Engineer: This site mixes hydrophobic and aromatic side chains with many lysines. How does a binder cover the greasy parts while accommodating so much positive charge? The target is a small ribosomal subunit protein uS7 domain-containing protein from Gammaproteobacteria, and the binder is a helical minibinder of 92 residues.

Target: MSRKSRAKTKYVKLNKAMLDSKYASNLIAKLIKYVMKNGKFNQAKSIVYKSIDMFYDDYMKKAATEDEKNLQKTVMVKLLIERIIKMGPDAEVKSKRLGGQSYQVPVSVDADRKVTLVYRVLLKCARKRKGTSMFVNLGRELIDLCAGRGSVIKEFENLRKTVSSNAVFANIKGRSPASGS

Starting binder: DDELVRAFLKAERELEAIAKRPGPAGGQAGLYLLHLRTYIGLLASLAEDDDELGLDEEELEETFEQIEEALRKTIKKAEKFVKKARKEEARQ

Predicted complex (target, then binder):
């Protein structure tokens, strides 16, 4: 174990001790991690916080119920992010080889993988937008996804169709292609 | 042993007590808690799995330092807020 890695295990222990009280904070942390390029934490943090604020402000103006308007902001942000994550797929396909053939095999998506898939598609769609800053793009994608419209929801629908089309292959136990991500 | 970890734990306990209050003080305490816990979660994620970012050792250390500095600054702001919130309560 490197000196750098050993010195940082204190944060892993601290994070585990807080698990039940900080689920939303971990979701935000993971989004910052995926937005981050070249280790530029301050830029990624700014993008994420501004996009969440944009999303929250839009929801509170346009869609919030009277009960939701009485919630503290941090509670409402937690619920909105959890709602976004719940809209992700429950299954995906992986390529596996059996007898010289490759098959698209459905596999189940656990809670942690679902967060990864949602954020990956969200950022893919946000990065495709041109002519506006990244926090505006990401905020717009969050707003659209929460409302059940836009590019992210279409990507989830396409993925679900792909899983359905390959359902007959669900029990294939072949080997994954070499060195996947 | 770790001064930063002890400072975080102290700030977290103090903020949790204030976050139970209704109104602006409780809301602001909740916001500080969200930020502090987000930074710890990110530091933990990087400590467990730094390969996803494709950073070399120098870049990774620099990233840890940036997040740790943000954590220190936010703790300092949170402590000022806690002192102010306690003074306001004592005046009742």
């Amino acid at each position: 174990m490197s000196r750098k890695s050993r010195a940082k295990t204190k944060y892993v222990k601290l994070n585990k001790a807080m698990l039940d009280s900080k689920y939303a904070s971990n979701l935000i942390a993971k989004l910052i991690k995926y937005v981050m390029k070249n280790g530029k934490f301050n830029q990624a943090k700014s993008i994420v916080y501004k996009s969440i604020d944009m999303f929250y402000d839009d929801y509170m103006k346009k869609a919030a119920t009277e009960d939701e308007k009485n919630l503290q902001k941090t509670v409402m942000v937690k619920l909105l992010i959890e709602r976004i994550i719940k809209m992700g797929p429950d299954a995906e396909v992986k390529s596996k080889r059996l007898g010289g053939q490759s098959y698209q095999v459905p596999v189940s998506v656990d809670a942690d993988r679902k967060v990864t898939l949602v954020y990956r598609v969200l950022l893919k769609c946000a990065r495709k937008r041109k002519g506006t800053s990244m926090f505006v793009n990401l905020g717009r994608e969050l707003i659209d996804l929460c409302a059940g419209r836009g590019s992210v929801i279409k990507e989830f629908e396409n993925l679900r169709k792909t899983v359905s089309s390959n359902a007959v292959f669900a029990n294939i136990k072949g080997r994954s292609p070499a060195s996947g991500s | 042993d770790d001064e930063l970890v002890r400072a975080f734990l102290k700030a977290e306990r103090e903020l949790e007590a204030i976050a139970k209050r209704p109104g602006p003080a409780g809301g602001q305490a909740g916001l500080y808690l969200l930020h502090l816990r987000t930074y710890i979660g990110l530091l933990a994620s990087l400590a467990e799995d730094d390969d996803e970012l494709g950073l070399d050792e120098e870049e990774l250390e620099e990233t840890f330092e940036q997040i740790e500095e943000a954590l220190r600054k936010t703790i300092k702001k949170a402590e000022k807020f806690v002192k102010k919130a306690r003074k306001e309560e004592a005046r009742q």

Analyst: Every structure and binding outcome here is computed, not measured. Each design makes a substitution in the baseline, the best binder so far, and is compared with it.

Engineer: Binder L42, in helix 2, lies against target I32, K33, M36 and F41. How does L42->Q affect recognition?

Analyst: Predicted recognition suffers badly. Glutamine loses those partners and touches only target A29, and the binder's hydrogen bond to target Y49 also goes. A polar amide probably suits this largely hydrophobic patch poorly.

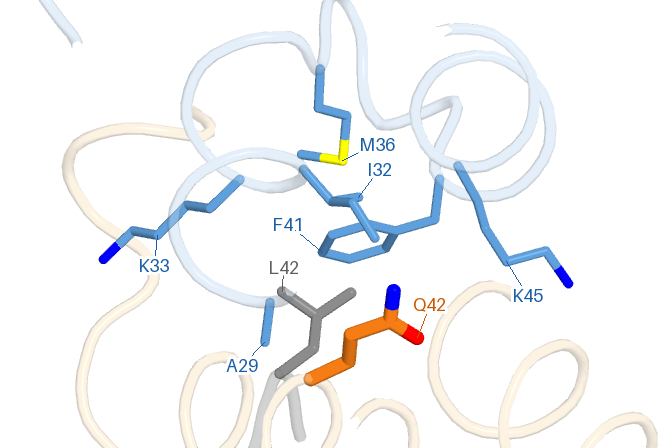
L42->Q with target A29, I32, K33, M36 and F41, showing the old side chain in gray, the new in orange and target residues in blue. These views use one predicted model apiece and draw its polar contacts as dashes; a bond that most other predictions lack is treated as absent in the text.

Engineer: Does L42->F, at the same patch, make a weaker binder?

Analyst: Yes, far weaker in the prediction, so leucine stays. Phenylalanine keeps leucine's partners and adds target A29, but binder Q66 and A70 no longer rest against target F41. Despite gains elsewhere, the larger ring may disturb the neighbouring fit. Hydrophobicity alone seems insufficient.

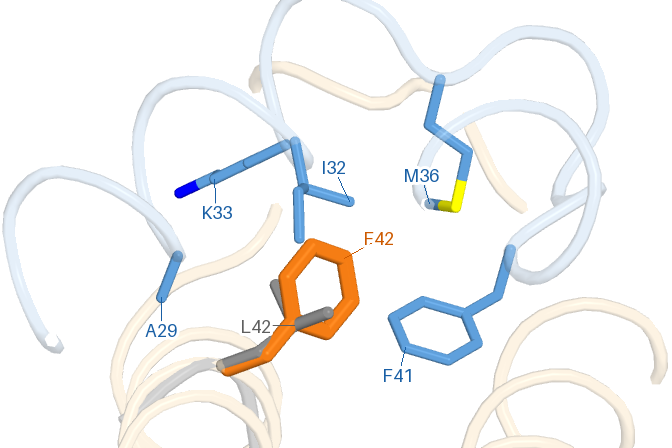
L42->F with target A29, I32, K33, M36 and F41.

Engineer: Binder H35, in helix 2, touches target Y49 and hydrogen-bonds to it. What happens with H35->E?

Analyst: Predicted binding increases, and this design becomes the baseline. Glutamate stays against Y49 without the hydrogen bond, and backbone hydrogen bonds to target S25 and K33 also disappear. The contacts don't explain the gain, though a negative charge may suit this lysine-rich target.

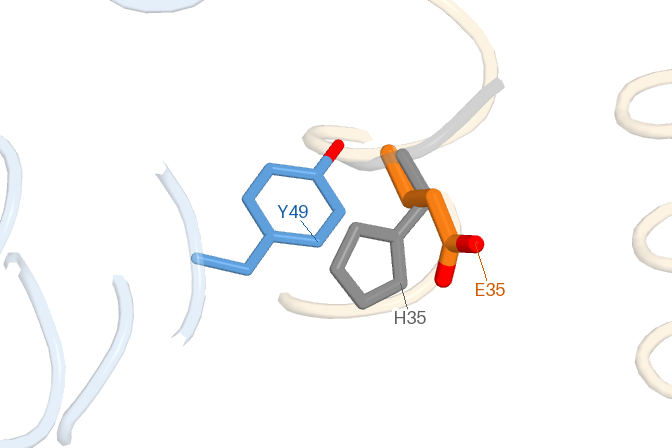
H35->E with target Y49.

Engineer: Binder I40, in helix 2, meets target Y11, L14, N15 and M18. How would you describe the impact of I40->V?

Analyst: Negligible, the predictions suggest, so the baseline keeps isoleucine. Valine holds on to L14 and M18 but gives up Y11 and N15. The remaining hydrophobic contact may be enough.

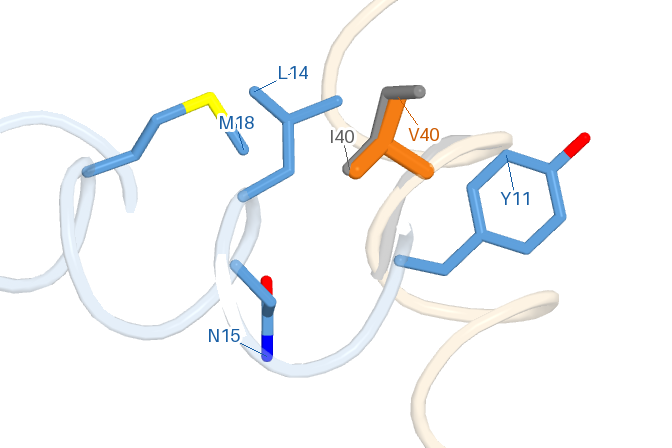
I40->V with target Y11, L14, N15 and M18.

Engineer: In the baseline, E61 of helix 3 only grazes target K4 and K8. What does E61->L do to recognition?

Analyst: Modelled recognition looks essentially the same, and the baseline stands. Leucine just brushes target R3. Neither side chain is closely engaged, which probably explains why removing the charge matters little.

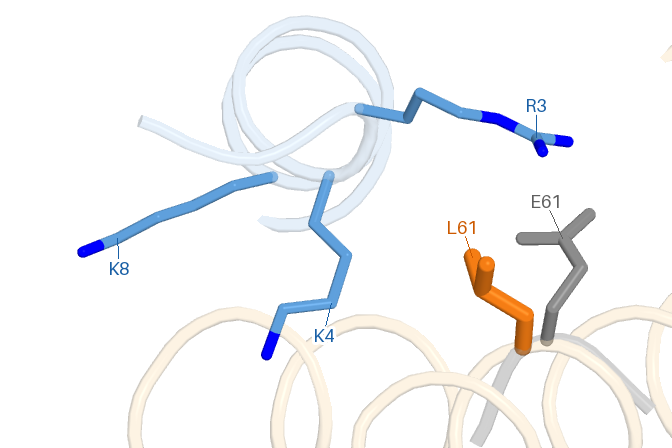
E61->L with target R3, K4 and K8.

Engineer: Binder V5, in helix 1, rests on target K10 and L14. Does V5->A weaken binding?

Analyst: It is predicted to be equivalent, and valine stays. Alanine keeps K10 and loses L14. Other binder residues, including F8 and L9, also cover that leucine, which may make the loss tolerable.

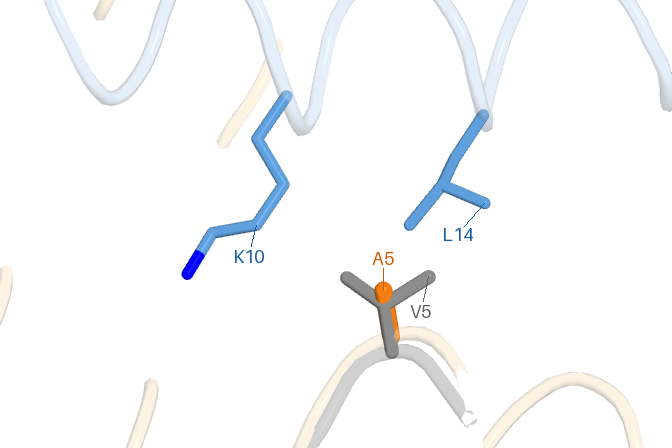
V5->A with target K10 and L14.

Engineer: Binder D50 sits in a loop, with no lasting hold on the target. Suppose I introduce D50->N?

Analyst: Expected binding stays put, as does the baseline. Asparagine finds no stable partner either, so the charge here seems unimportant. Neighbouring binder D49 regains its backbone hydrogen bond to target K33, without evident benefit.

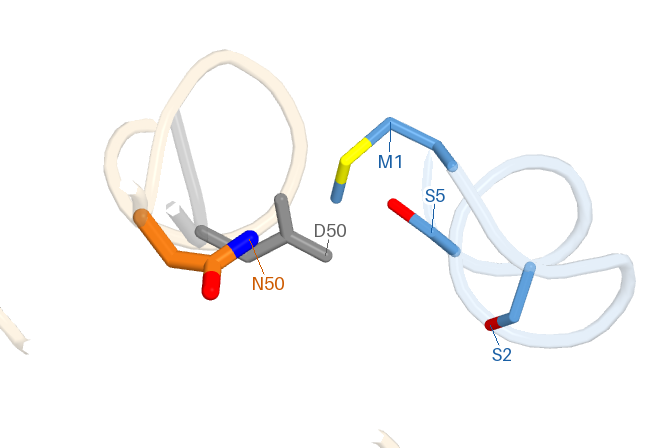
D50->N with target M1, S2 and S5.

Engineer: Binder L34, in helix 2, nestles against target A24, S25 and I28. What is the impact of L34->R?

Analyst: Strongly negative, by prediction. Arginine still touches I28 and makes a backbone hydrogen bond to S25, but loses the close fit against A24 and S25. A long, positive side chain probably sits poorly on this uncharged patch of a basic protein. Leucine stays.

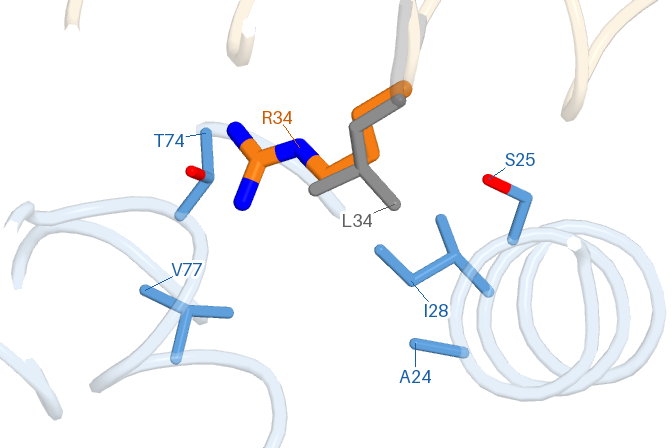
L34->R with target A24, S25, I28, T74 and V77.

Engineer: Binder E68, in helix 3, forms a salt bridge with target K8 and lies against target Y11, hydrogen-bonding to it. How does recognition respond to E68->I?

Analyst: Computed recognition hardly changes, so the substitution is left out. Isoleucine loses the polar bonds and only skims Y11. Such bonds may bring little net benefit where water competes for the same groups.

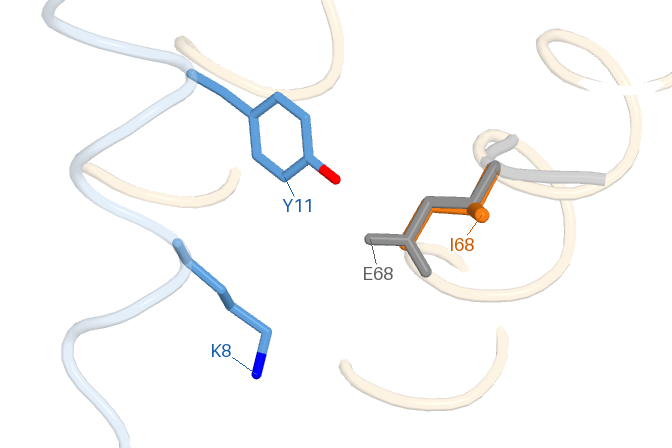
E68->I with target K8 and Y11.

Engineer: Binder A47, in helix 2, touches target K8. Is the A47->V design weaker?

Analyst: No, just equivalent in the prediction, and alanine remains. Valine keeps K8 and reaches target T9 and V12 as well. There appears to be room here, but extra contact need not improve a design.

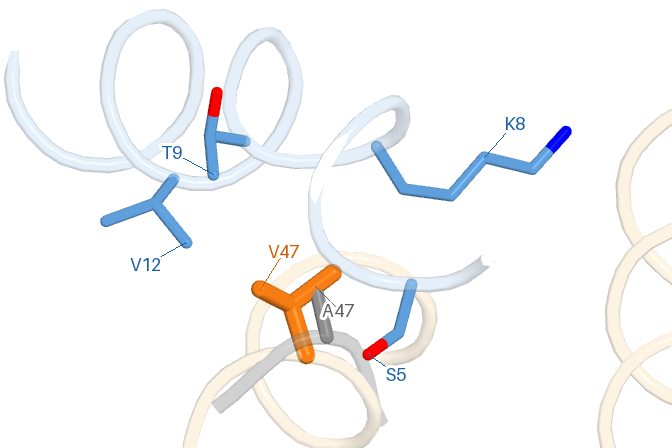
A47->V with target S5, K8, T9 and V12.

Engineer: Binder G27, in helix 2, has only glancing contact with target Q72. What happens to binding with G27->S?

Analyst: Predicted binding holds level, leaving the baseline unchanged. Serine meets Q72 just as lightly, so its hydroxyl apparently finds nothing useful to do.

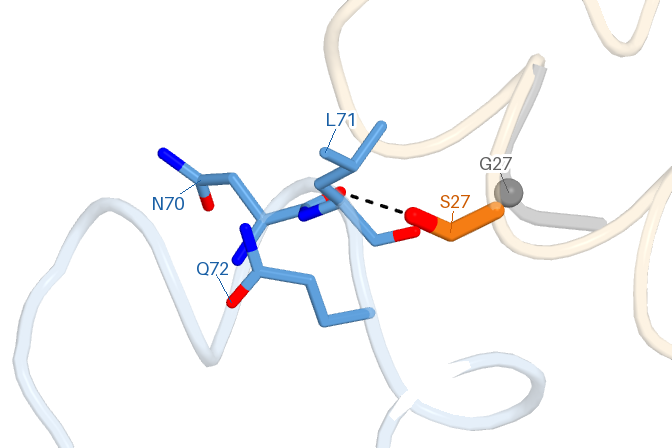
G27->S with target N70, L71 and Q72.

Engineer: Binder Q66, in helix 3, leans on target F41 and hydrogen-bonds to its backbone. How would you rate Q66->E?

Analyst: The expected effect is negligible, and glutamine stays. Glutamate preserves both interactions, plausibly because its shape is similar and it can also accept a hydrogen bond. Elsewhere, binder D50 gains a salt bridge with target K4, while binder T63 loses touch with target M36.

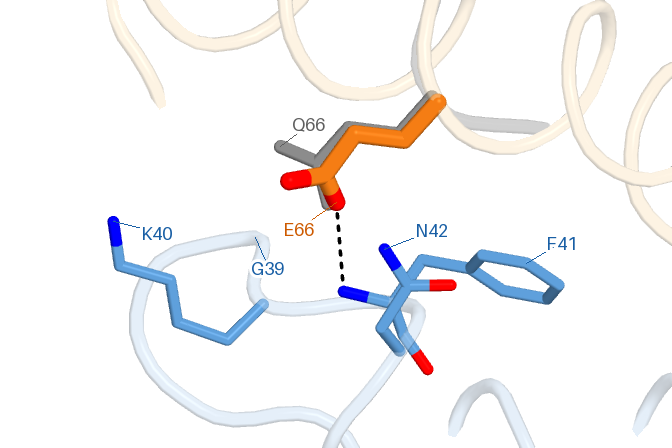
Q66->E with target G39, K40, F41 and N42.

Engineer: In the baseline, E57 of helix 3 scarcely reaches target K4. What is the effect of E57->M on recognition?

Analyst: Modelled recognition is much the same, so the baseline holds. Methionine settles against K4 and makes a backbone hydrogen bond to it. Contacts so near the end of the target chain may contribute little.

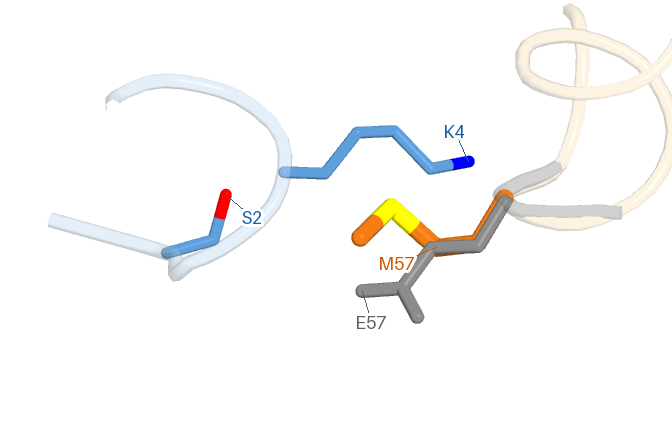
E57->M with target S2 and K4.

Engineer: Binder T38, in helix 2, sits against target I28 and A29. Does T38->N make the binder weaker?

Analyst: Yes, it is predicted to be much weaker, and threonine stays. Asparagine trades that packing for hydrogen bonds to target Y49 and the backbone of A29, while binder Q66 loses its hold on target F41. The new bonds probably cannot replace the snug fit of threonine's branched, methyl-bearing side chain.

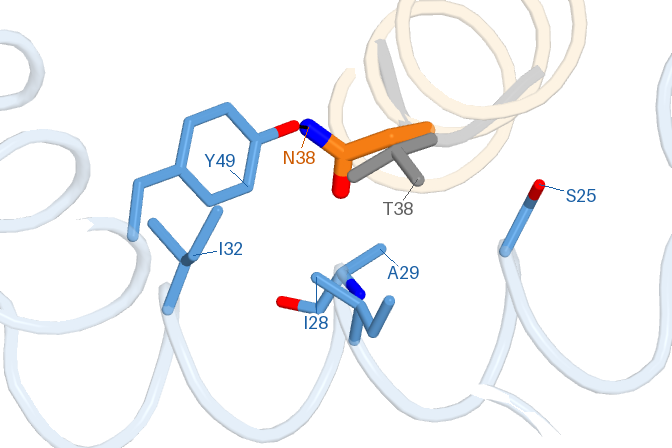
T38->N with target S25, I28, A29, I32 and Y49.

Engineer: Binder E35 lies against target Y49. What impact does E35->A have?

Analyst: A negative one on predicted binding, so glutamate is kept. Alanine hardly reaches Y49, and binder R37 now sits near the similarly charged target K22. Since glutamate also outperforms histidine, which does reach Y49, both length and negative charge may count.

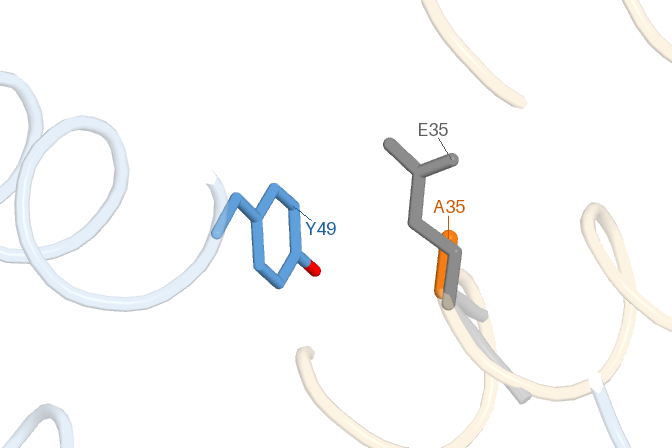
E35->A with target Y49.

Engineer: Binder G41, in helix 2, makes only faint contact with target N15, N26 and A29. What happens if I introduce G41->A?

Analyst: Computed binding increases, and the substitution joins the baseline. Alanine rests against target N26. Its methyl group probably fills a small gap, and alanine may also steady the helix better than glycine.

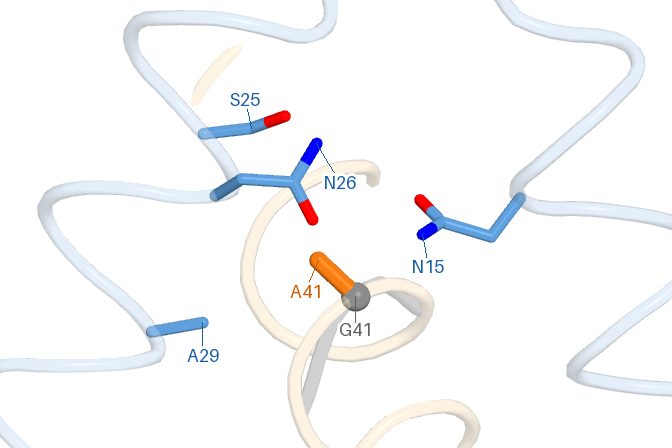
G41->A with target N15, S25, N26 and A29.

Engineer: Which design is best overall?

Analyst: The one carrying H35->E/G41->A. It is predicted to bind far better than the starting binder, and its interface is modelled with confidence.

Its sequence: DDELVRAFLKAERELEAIAKRPGPAGGQAGLYLLELRTYIALLASLAEDDDELGLDEEELEETFEQIEEALRKTIKKAEKFVKKARKEEARQ

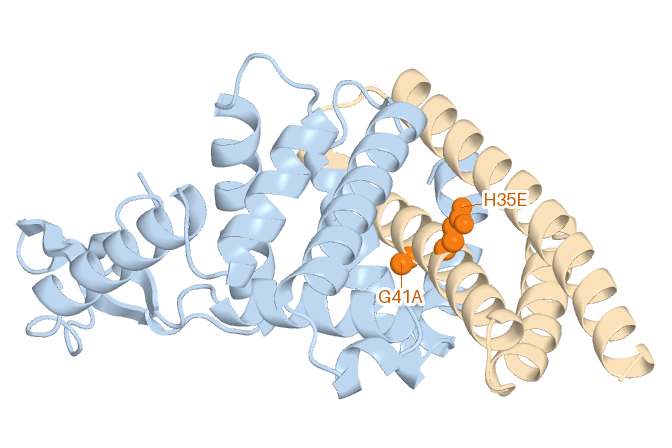
The whole final complex, with the target in pale blue, the binder in pale orange and the H35->E/G41->A side chains as orange spheres.

Engineer: So what does this target want from a binder?

Analyst: The predictions favor a closely fitted helix 2. That means leucine at binder position 34 against target A24, S25 and I28, threonine at 38 against target I28 and A29, and leucine at 42 against target I32, K33 and F41. They also favor glutamate at binder position 35 beside target Y49, and alanine at 41 beside target N26.

Around that core, binder helix 1 covers target L14 and M18, while helix 3 meets target K8, Y11 and F41. The substitutions tried in those helices make little predicted difference, as do those at binder positions 27, 40, 47 and 50. What the predictions disfavor is concentrated in helix 2: arginine at 34, asparagine at 38, a polar glutamine or bulky phenylalanine at 42, and trimming 35 to alanine. In this core, suitable size and chemistry appear to matter more than added hydrogen bonds.